The starting design was an 82-residue minibinder that laid two helices against a bacterial stress-response A/B barrel domain-containing protein. All complexes described here were modelled, and every binding outcome was predicted from them, not measured.

Target sequence: MKTIILALLMTTLSSFANGELRHLVFFKFNDAATPEKIAIVEKAFAELPSKIDTVTGFEWGTNVSQEQKDKGFTHAFQLSFKDQAGLDAYLPHPAHKAFVTKLDGIIDDVFVFDYIAQ

Starting binder sequence: DKEIIEEIMLKIAKEQLKIAKRLIRLQKRIRRAARKIGKGKNEKYYRRKYRSLQREFDKNLRIFKILLAIFLILYIIDLALP

The predicted pose of the binder on its target:
């Protein structure tokens, strides 16, 4: 009895005691992406954390990998959220939608990877 | 006394169950507030509500963890008693 109760309590804790959510976004730009248009995307993305209150962390950079496994992706953006609800608020947010329009015509591919920090 | 310890452990587990149910309800309310933020409507109000609900969730989760630690200590003591 006591051992079963303990197991249930531990399982309950693990279902609620999760780390933050990391939302990783990688861009591969096409030939229409001038340096000026790319700079606009970089600046606009970096402004999103101030416009969307559920973002708790933000970092980005350009690819310096030497393993030849980047598949042509040049940019990585890492956003953090307290939980899934934070990301769910971010994705449909008008500021995020306005940002997405700046990608029109200059993106070859987007890779997204979401994980719970361990 | 072993019987007293086991009675206290059961009371603690019952309180933790109540807290778990409260955490589930708080998660649902947090999601609703977050969806309002995502629509861009009355954002200042729903941001405050979202953050307030998160603080309440974190408080209740902290209480759950403290009670679990107490339960574990009593569990170990109970194992050591004749």
């Amino acid at each position: 009895m006591k051992t079963i109760i303990l197991a249930l309590l531990m399982t309950t804790l693990s279902s609620f005691a999760n780390g933050e959510l990391r939302h990783l976004v990688f861009f591969k730009f096409n030939d229409a992406a001038t340096p000026e248009k790319i700079a606009i995307v970089e600046k606009a993305f970096a402004e999103l954390p101030s416009k969307i209150d559920t973002v708790t962390g933000f970092e980005w950079g350009t690819n310096v990998s030497q393993e030849q496994k980047d598949k042509g992706f040049t940019h990585a953006f890492q956003l953090s959220f307290k939980d899934q609800a934070g990301l769910d608020a971010y994705l449909p947010h008008p500021a995020h939608k306005a940002f997405v329009t700046k990608l029109d015509g200059i993106i070859d591919d987007v890779f997204v990877f979401d994980y719970i920090a361990q | 006394d072993k019987e007293i310890i086991e009675e206290i452990m059961l009371k603690i587990a019952k309180e933790q169950l109540k807290i778990a149910k409260r955490l589930i309800r708080l998660q649902k309310r947090i999601r609703r507030a977050a969806r309002k933020i995502g629509k861009g409507k009355n954002e200042k109000y729903y941001r405050r509500k979202y953050r307030s609900l998160q603080r309440e969730f974190d408080k209740n989760l902290r209480i759950f963890k403290i009670l679990l630690a107490i339960f574990l200590i009593l569990y170990i003591i109970d194992l050591a008693l004749p």

The binder covered two regions of the target. Along the target's hydrophobic N-terminal helix, binder F64, L68, F71, L72 and Y75, all in helix 2, faced a strip centred on target L6, L9 and L13. At one end of the strip, binder E6 and D78 formed salt bridges with target K2. At the other, binder L23, I24, Q27, F57 and L61 surrounded target F16.

The second region was more polar. Binder G38 and E43 hydrogen-bonded to target H93 and binder Y50 to target D83, while binder R47 and D58 paired with target D53 and K82, respectively.

Each mutant was made from, and compared with, the best design at that point, called the parent sequence. Below, residues belong to the binder unless identified as the target's.

## Mutant 1

R47→H, F57→M and L72→P, all in helix 2, ranked worse than the starting design. H47 replaced the salt bridge to target D53 with hydrogen bonds, and M57 stayed against target F16. P72 lost the leucine's contact with target L6, and the nearby hydrogen bond from Y75 to target T3 disappeared. Proline lacks a backbone NH and may have distorted the helix.

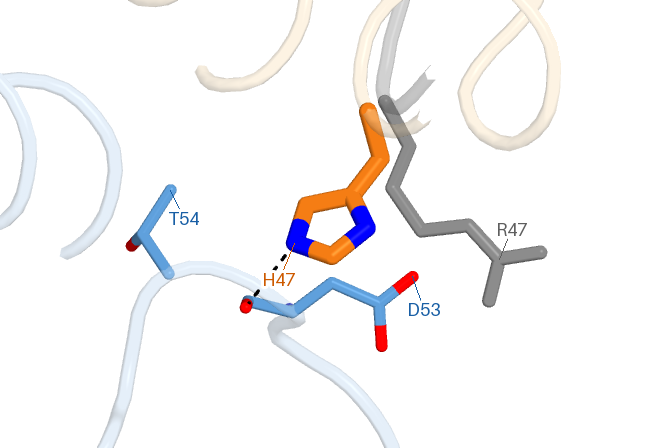
R47→H beside target D53 and T54, with the old side chain in gray, the new one in orange and target residues in blue. The close-ups each come from a single predicted structure, whose polar contacts are dashed; the text follows the consensus of the predictions, so the two can differ.

## Mutant 2

With I5→V, Q27→E and F64→W, the design was expected to be a far weaker binder. It could not be placed reliably on the target. In the parent sequence, binder I5 had no consistent contact, Q27 lay against target F16, and F64 sat among target L9, T12 and L13. A charge beside the target's phenylalanine or an oversized ring at 64 could have been responsible.

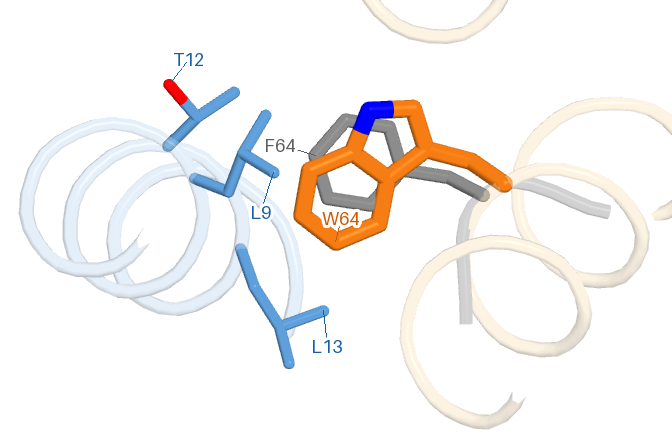
F64→W superimposed on the parent pose, with target L9, T12 and L13.

## Mutant 3

The combination A34→G, Y50→F and F71→I ranked worse. G34 gave up the methyl group that had rested on target A85. F50 lay against target T54 and A85 but had no hydroxyl to bond with target D83, and I71 kept target L6 and L9 while losing target I5. The hydrogen bonds to target H93 also went, and a new salt bridge from R31 to target D88 apparently did not compensate.

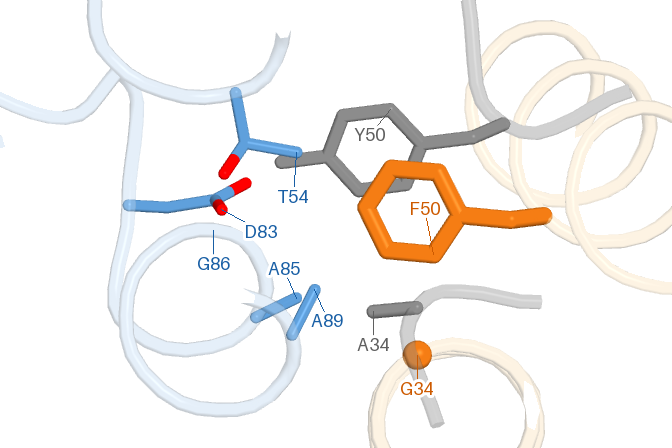
Y50→F and A34→G with target T54, D83, A85, G86 and A89.

## Mutant 4

E7→K, G38→A and D58→R were expected to give a weaker binder. Position 7 stayed outside the interface, while A38 lost the glycine's backbone hydrogen bond to target H93. Reversing the charge at 58 removed the salt bridge with target K82 and left the arginine only grazing target N18. Both losses probably loosened the hold on the polar region.

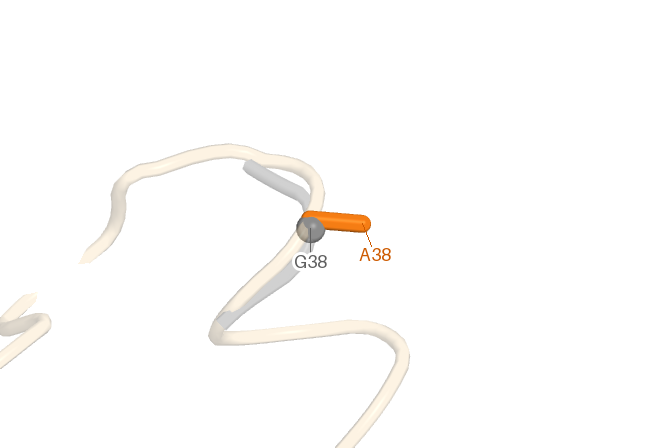
G38→A with the parent binder superimposed on the new pose and no target residue near enough to show.

## Mutant 5

The mutant carrying G38→I, F57→I and D78→A ranked far worse. No dependable complex emerged, so only the old contacts offered clues. The mutations removed an aromatic ring from beside target F16, took an acid away from target K2, and put a branched side chain where the backbone had met target H93.

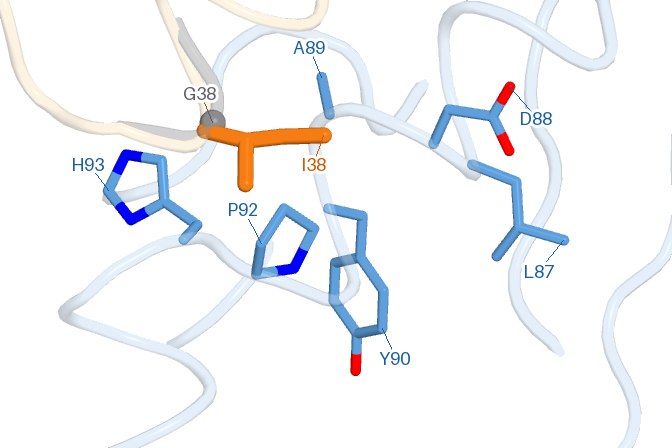
G38→I overlaid on the parent pose, near target A89, P92 and H93.

## Mutant 6

A far weaker binder was expected from F64→A, L68→S and D78→Y. Its position on the target was uncertain. F64 and L68 had together covered target L9, M10, T12 and L13, so shrinking both probably hollowed out the hydrophobic centre of the interface. A neutral tyrosine at 78 also could not form the salt bridge with target K2.

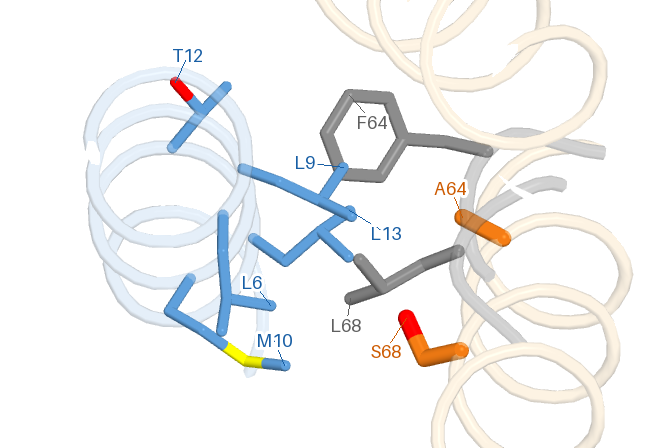
L68→S and F64→A with target L6, L9, M10, T12 and L13.

## Mutant 7

Q27→V, G38→V and K65→M together ranked far worse, and no trustworthy binding mode was found. The original residues had met target F16, H93 and L13, respectively. Valine branches next to the backbone and is a relatively poor helix former, so two new valines may have disturbed helix 1, although the change at 65 could also have contributed.

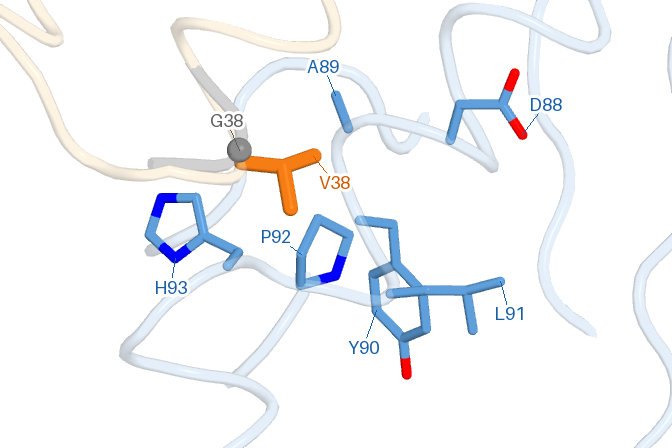
G38→V placed on the parent pose, beside the target segment from D88 to H93.

## Mutant 8

After G38→Y, D58→N and F71→L, the design was expected to bind far more weakly. The model was too uncertain to define new contacts. N58 lacked the charge that had paired with target K82, and L71 was smaller than the ring that had spanned target I5, L6 and L9. Y38 may have obstructed the backbone's approach to target H93.

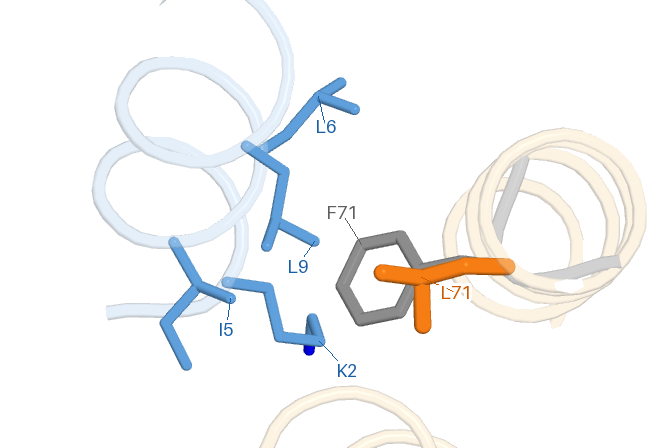
F71→L superimposed on the parent pose, with target K2, I5, L6 and L9.

## Mutant 9

E43→D, Y50→V and F57→M ranked worse than the parent sequence. D43 kept its charge but no longer reached target H93, and V50 lost both target T54 and D83. M57 remained on target F16. The links from G38 to target H93 and from R47 to target D53 vanished too, suggesting that longer side chains at 43 and 50 had helped seat this whole end of the binder.

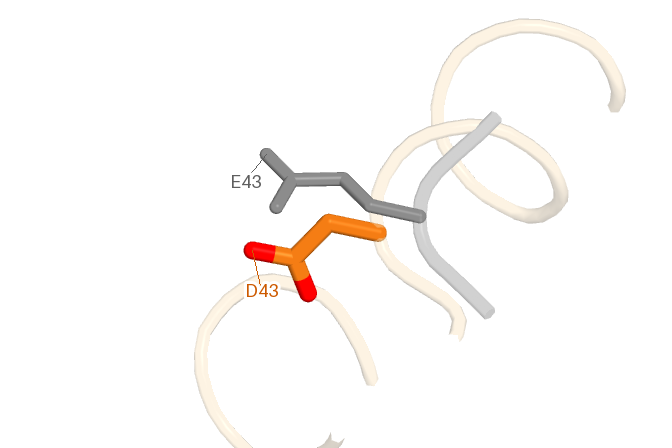
E43→D with the parent binder overlaid on the new pose and no target residue close enough to draw.

## Mutant 10

The set E43→A, F71→R and Y75→H was expected to make a far weaker binder. No reliable arrangement was obtained. Arginine brought a charge to a position that had faced nonpolar target I5, L6 and L9, a plausible penalty. Alanine could not supply the side-chain hydrogen bond to target H93, and histidine offered a smaller ring where Y75 had covered target K2 and L6.

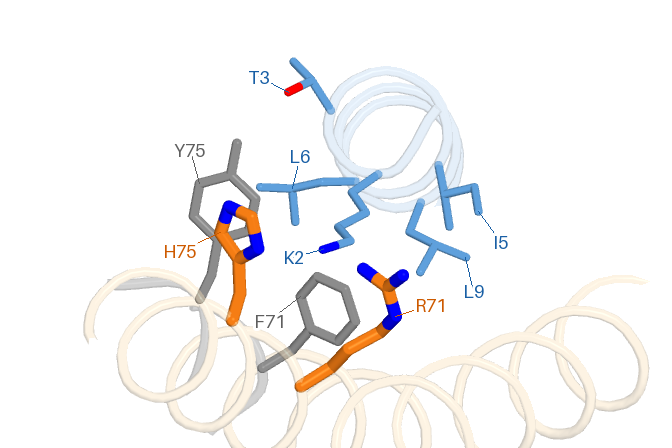
F71→R and Y75→H with target K2, T3, I5, L6 and L9.

## Mutant 11

Q54→H, F71→Y and Y75→F ranked better, and this mutant became the parent sequence. H54 stayed against target K82 and added a hydrogen bond to target D83. Y71 preserved the packing against target I5, L6 and L9 while bonding to the backbone of target K2. F75 gave up the hydrogen bond to target T3 but lay against target K2, T3 and L6. The gain may have come from adding polar bonds without sacrificing packing, though no single mutation could be credited.

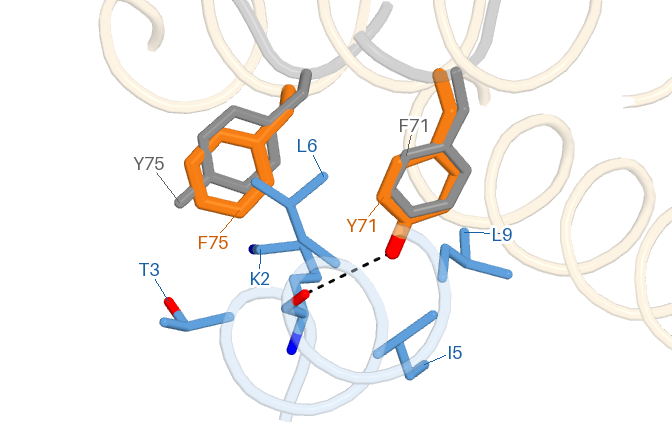
F71→Y and Y75→F with target K2, T3, I5, L6 and L9.

## Mutant 12

With M9→D, R47→Y and D58→W, the design was expected to be a weaker binder than the new parent sequence. D9 formed a salt bridge with target K2, but E6 lost its own. Y47 touched target D53 without pairing charges, and W58 left target K82 and only brushed target N18. The lost salt bridges, along with F75 slipping off target T3 and L6, probably outweighed the new one.

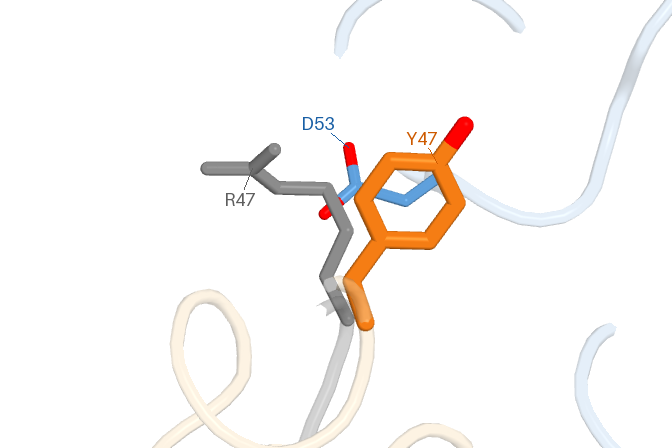
R47→Y beside target D53.

## Mutant 13

A20→Q, R47→S and Y71→F ranked about level with the parent sequence and were not carried forward. Q20 turned a marginal contact into packing and a hydrogen bond with target T12. S47 exchanged the salt bridge to target D53 for a hydrogen bond, and F71 kept its hydrophobic partners but lost the bond to the backbone of target K2. These effects may have cancelled, or each may have been small.

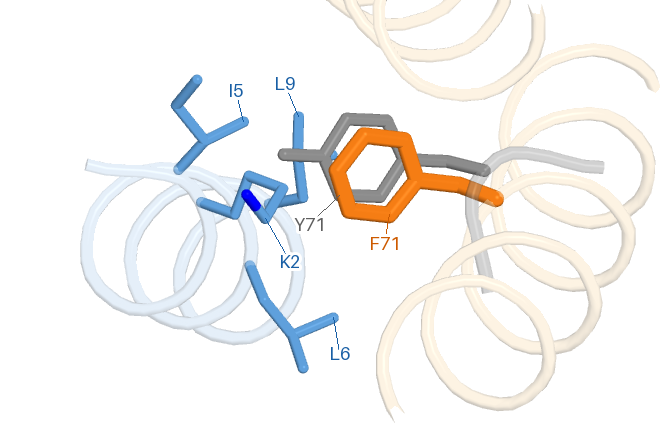
Y71→F with target K2, I5, L6 and L9.

## Mutant 14

A weaker binder was expected from R47→Q, H54→R and D58→E. Q47 left target D53 to hydrogen-bond with target H93. R54 formed a salt bridge with target D83 but no longer rested on target K82, and E58, although still acidic, hardly met that lysine. The new contacts seemed not to make up for releasing target D53 and K82.

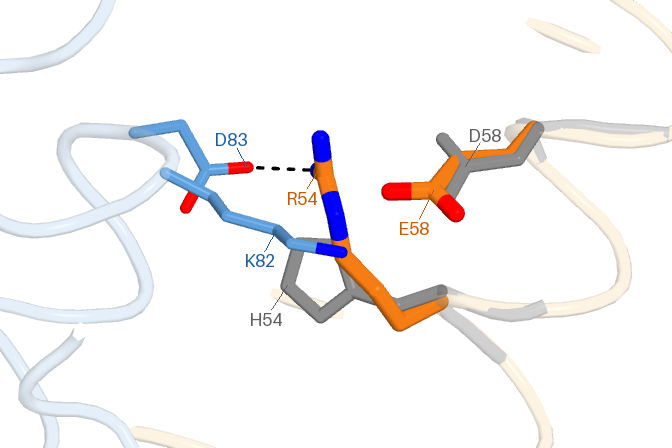
H54→R and D58→E near target K82 and D83, with the parent binder superimposed on the new pose.

## Mutant 15

The combination M9→F, G38→P and F57→Y ranked worse. F9 stayed on target K2, P38 settled against target A89, P92 and H93 where glycine had made only light contact in this parent, and Y57 added a hydrogen bond to the backbone of target F16. These contacts did not explain the decline. Lost packing elsewhere, of I37 with target T54 and of D78 with target K2, may have mattered, as may backbone strain from proline.

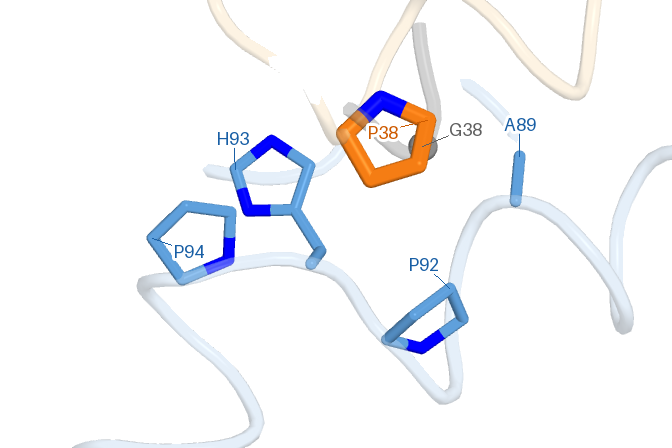
G38→P with target A89, P92, H93 and P94.

## Mutant 16

L23→V, F75→L and D78→H were expected to give a far weaker binder. V23 still touched target F16, but F57 no longer did. L75 kept only target K2, losing target T3 and L6, and H78 lay against target K2 without a salt bridge. Loosening both ends of the target's N-terminal helix at once may account for the size of the drop.

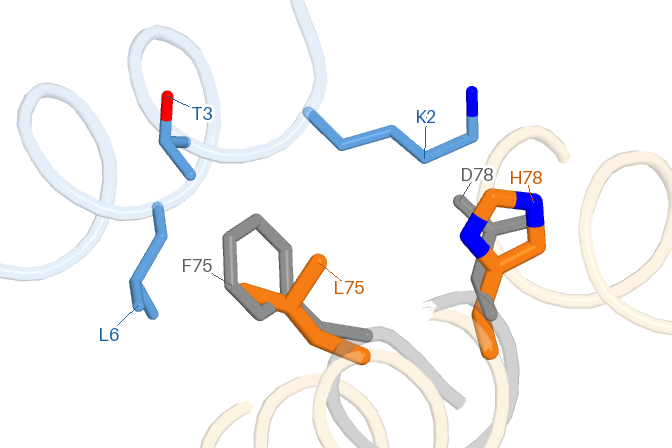
F75→L and D78→H with target K2, T3 and L6.

## Mutant 17

The mutant carrying L23→M, R47→S and F64→Y was expected to be a stronger binder and became the parent sequence. M23 maintained the contact with target F16, and S47 hydrogen-bonded to target D53 in place of the salt bridge. Y64 retained target L9, T12 and L13 while adding a hydrogen bond to the backbone of target L9. E43 also no longer sat close to the like charge of target D53. Serine at 47 and the same charge relief had appeared in mutant 13 without net gain, which hinted at a contribution from Y64 or M23 but isolated neither.

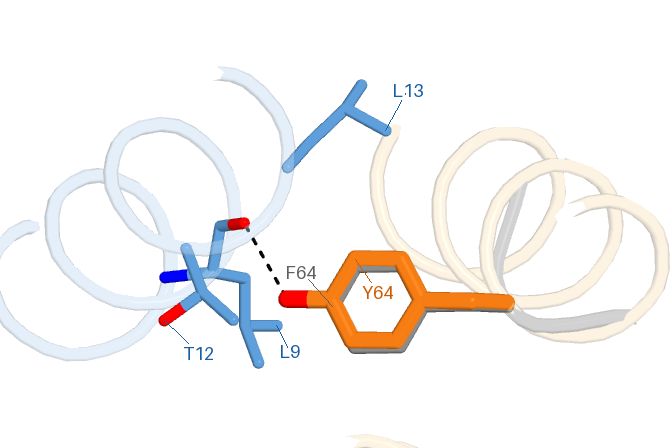
F64→Y with target L9, T12 and L13.

## Mutant 18

E7→R, N42→D and I63→R left the ranking essentially unchanged, and the parent sequence was kept. The positions lay in helix 1, the connecting loop and helix 2, respectively. None engaged the target consistently before or after mutation, which was probably why the changes in charge were tolerated.

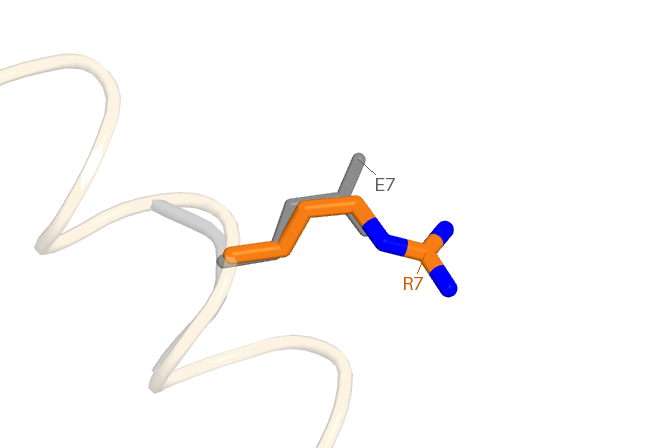
E7→R, with no target residue near enough to show.

## Mutant 19

A13→G, I30→M and H54→N ranked worse. Position 13 remained at the fringe of the interface, although glycine may have destabilized helix 1. M30 reached target K82, but N54 only skimmed that residue and lost the hydrogen bond to target D83. The bonds from Y50 to target D83 and from S47 to target D53 also disappeared, suggesting a wider disturbance of the polar region.

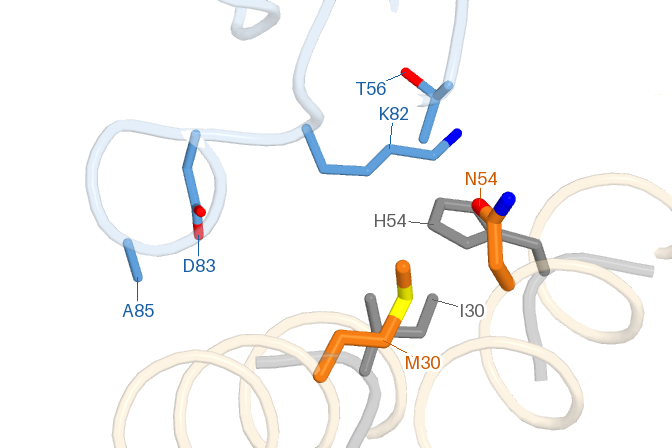
H54→N and I30→M with target T56, K82, D83 and A85.

## The resulting design

Mutant 17 was the best design overall. It carried L23→M, R47→S, Q54→H, F64→Y, F71→Y and Y75→F, ranked far better than the starting design, and had a confidently predicted interface.

Final binder sequence: DKEIIEEIMLKIAKEQLKIAKRMIRLQKRIRRAARKIGKGKNEKYYSRKYRSLHREFDKNLRIYKILLAIYLILFIIDLALP

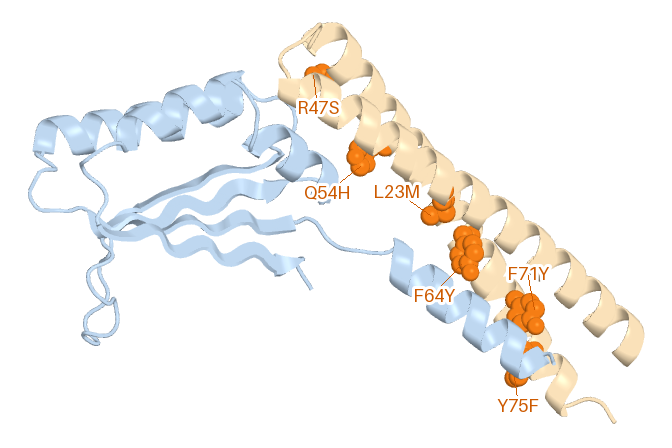
The final complex, with the target in pale blue, the binder in pale orange and side chains that differ from the start as orange spheres.

Because mutations were always made in groups, preferences at single positions remained inferences. Along the target's N-terminal helix, the predictions favored a continuous hydrophobic face, with aromatic rings at binder 64, 71 and 75 and leucines at 68 and 72. Tyrosine suited 64 and 71, where it kept the packing and also bonded to the target backbone, although phenylalanine appeared serviceable. The favored design enclosed target F16 with M23, I24, Q27 and F57, and held target K2 between the acids E6 and D78.

In the polar region, the predictions favored glycine at 38 and glutamate at 43 for target H93, tyrosine at 50 and histidine at 54 for target D83, and aspartate at 58 for target K82. Serine at 47 sufficed for target D53, with no need for a salt bridge. The predictions disfavored combinations that replaced G38, D58 or D78, shortened the side chains at 43 and 50, introduced proline or glycine into a helix, or put small or charged residues in the middle of the hydrophobic face. Added contacts alone were not enough: the mutants that ranked better added hydrogen bonds while keeping the existing packing largely intact.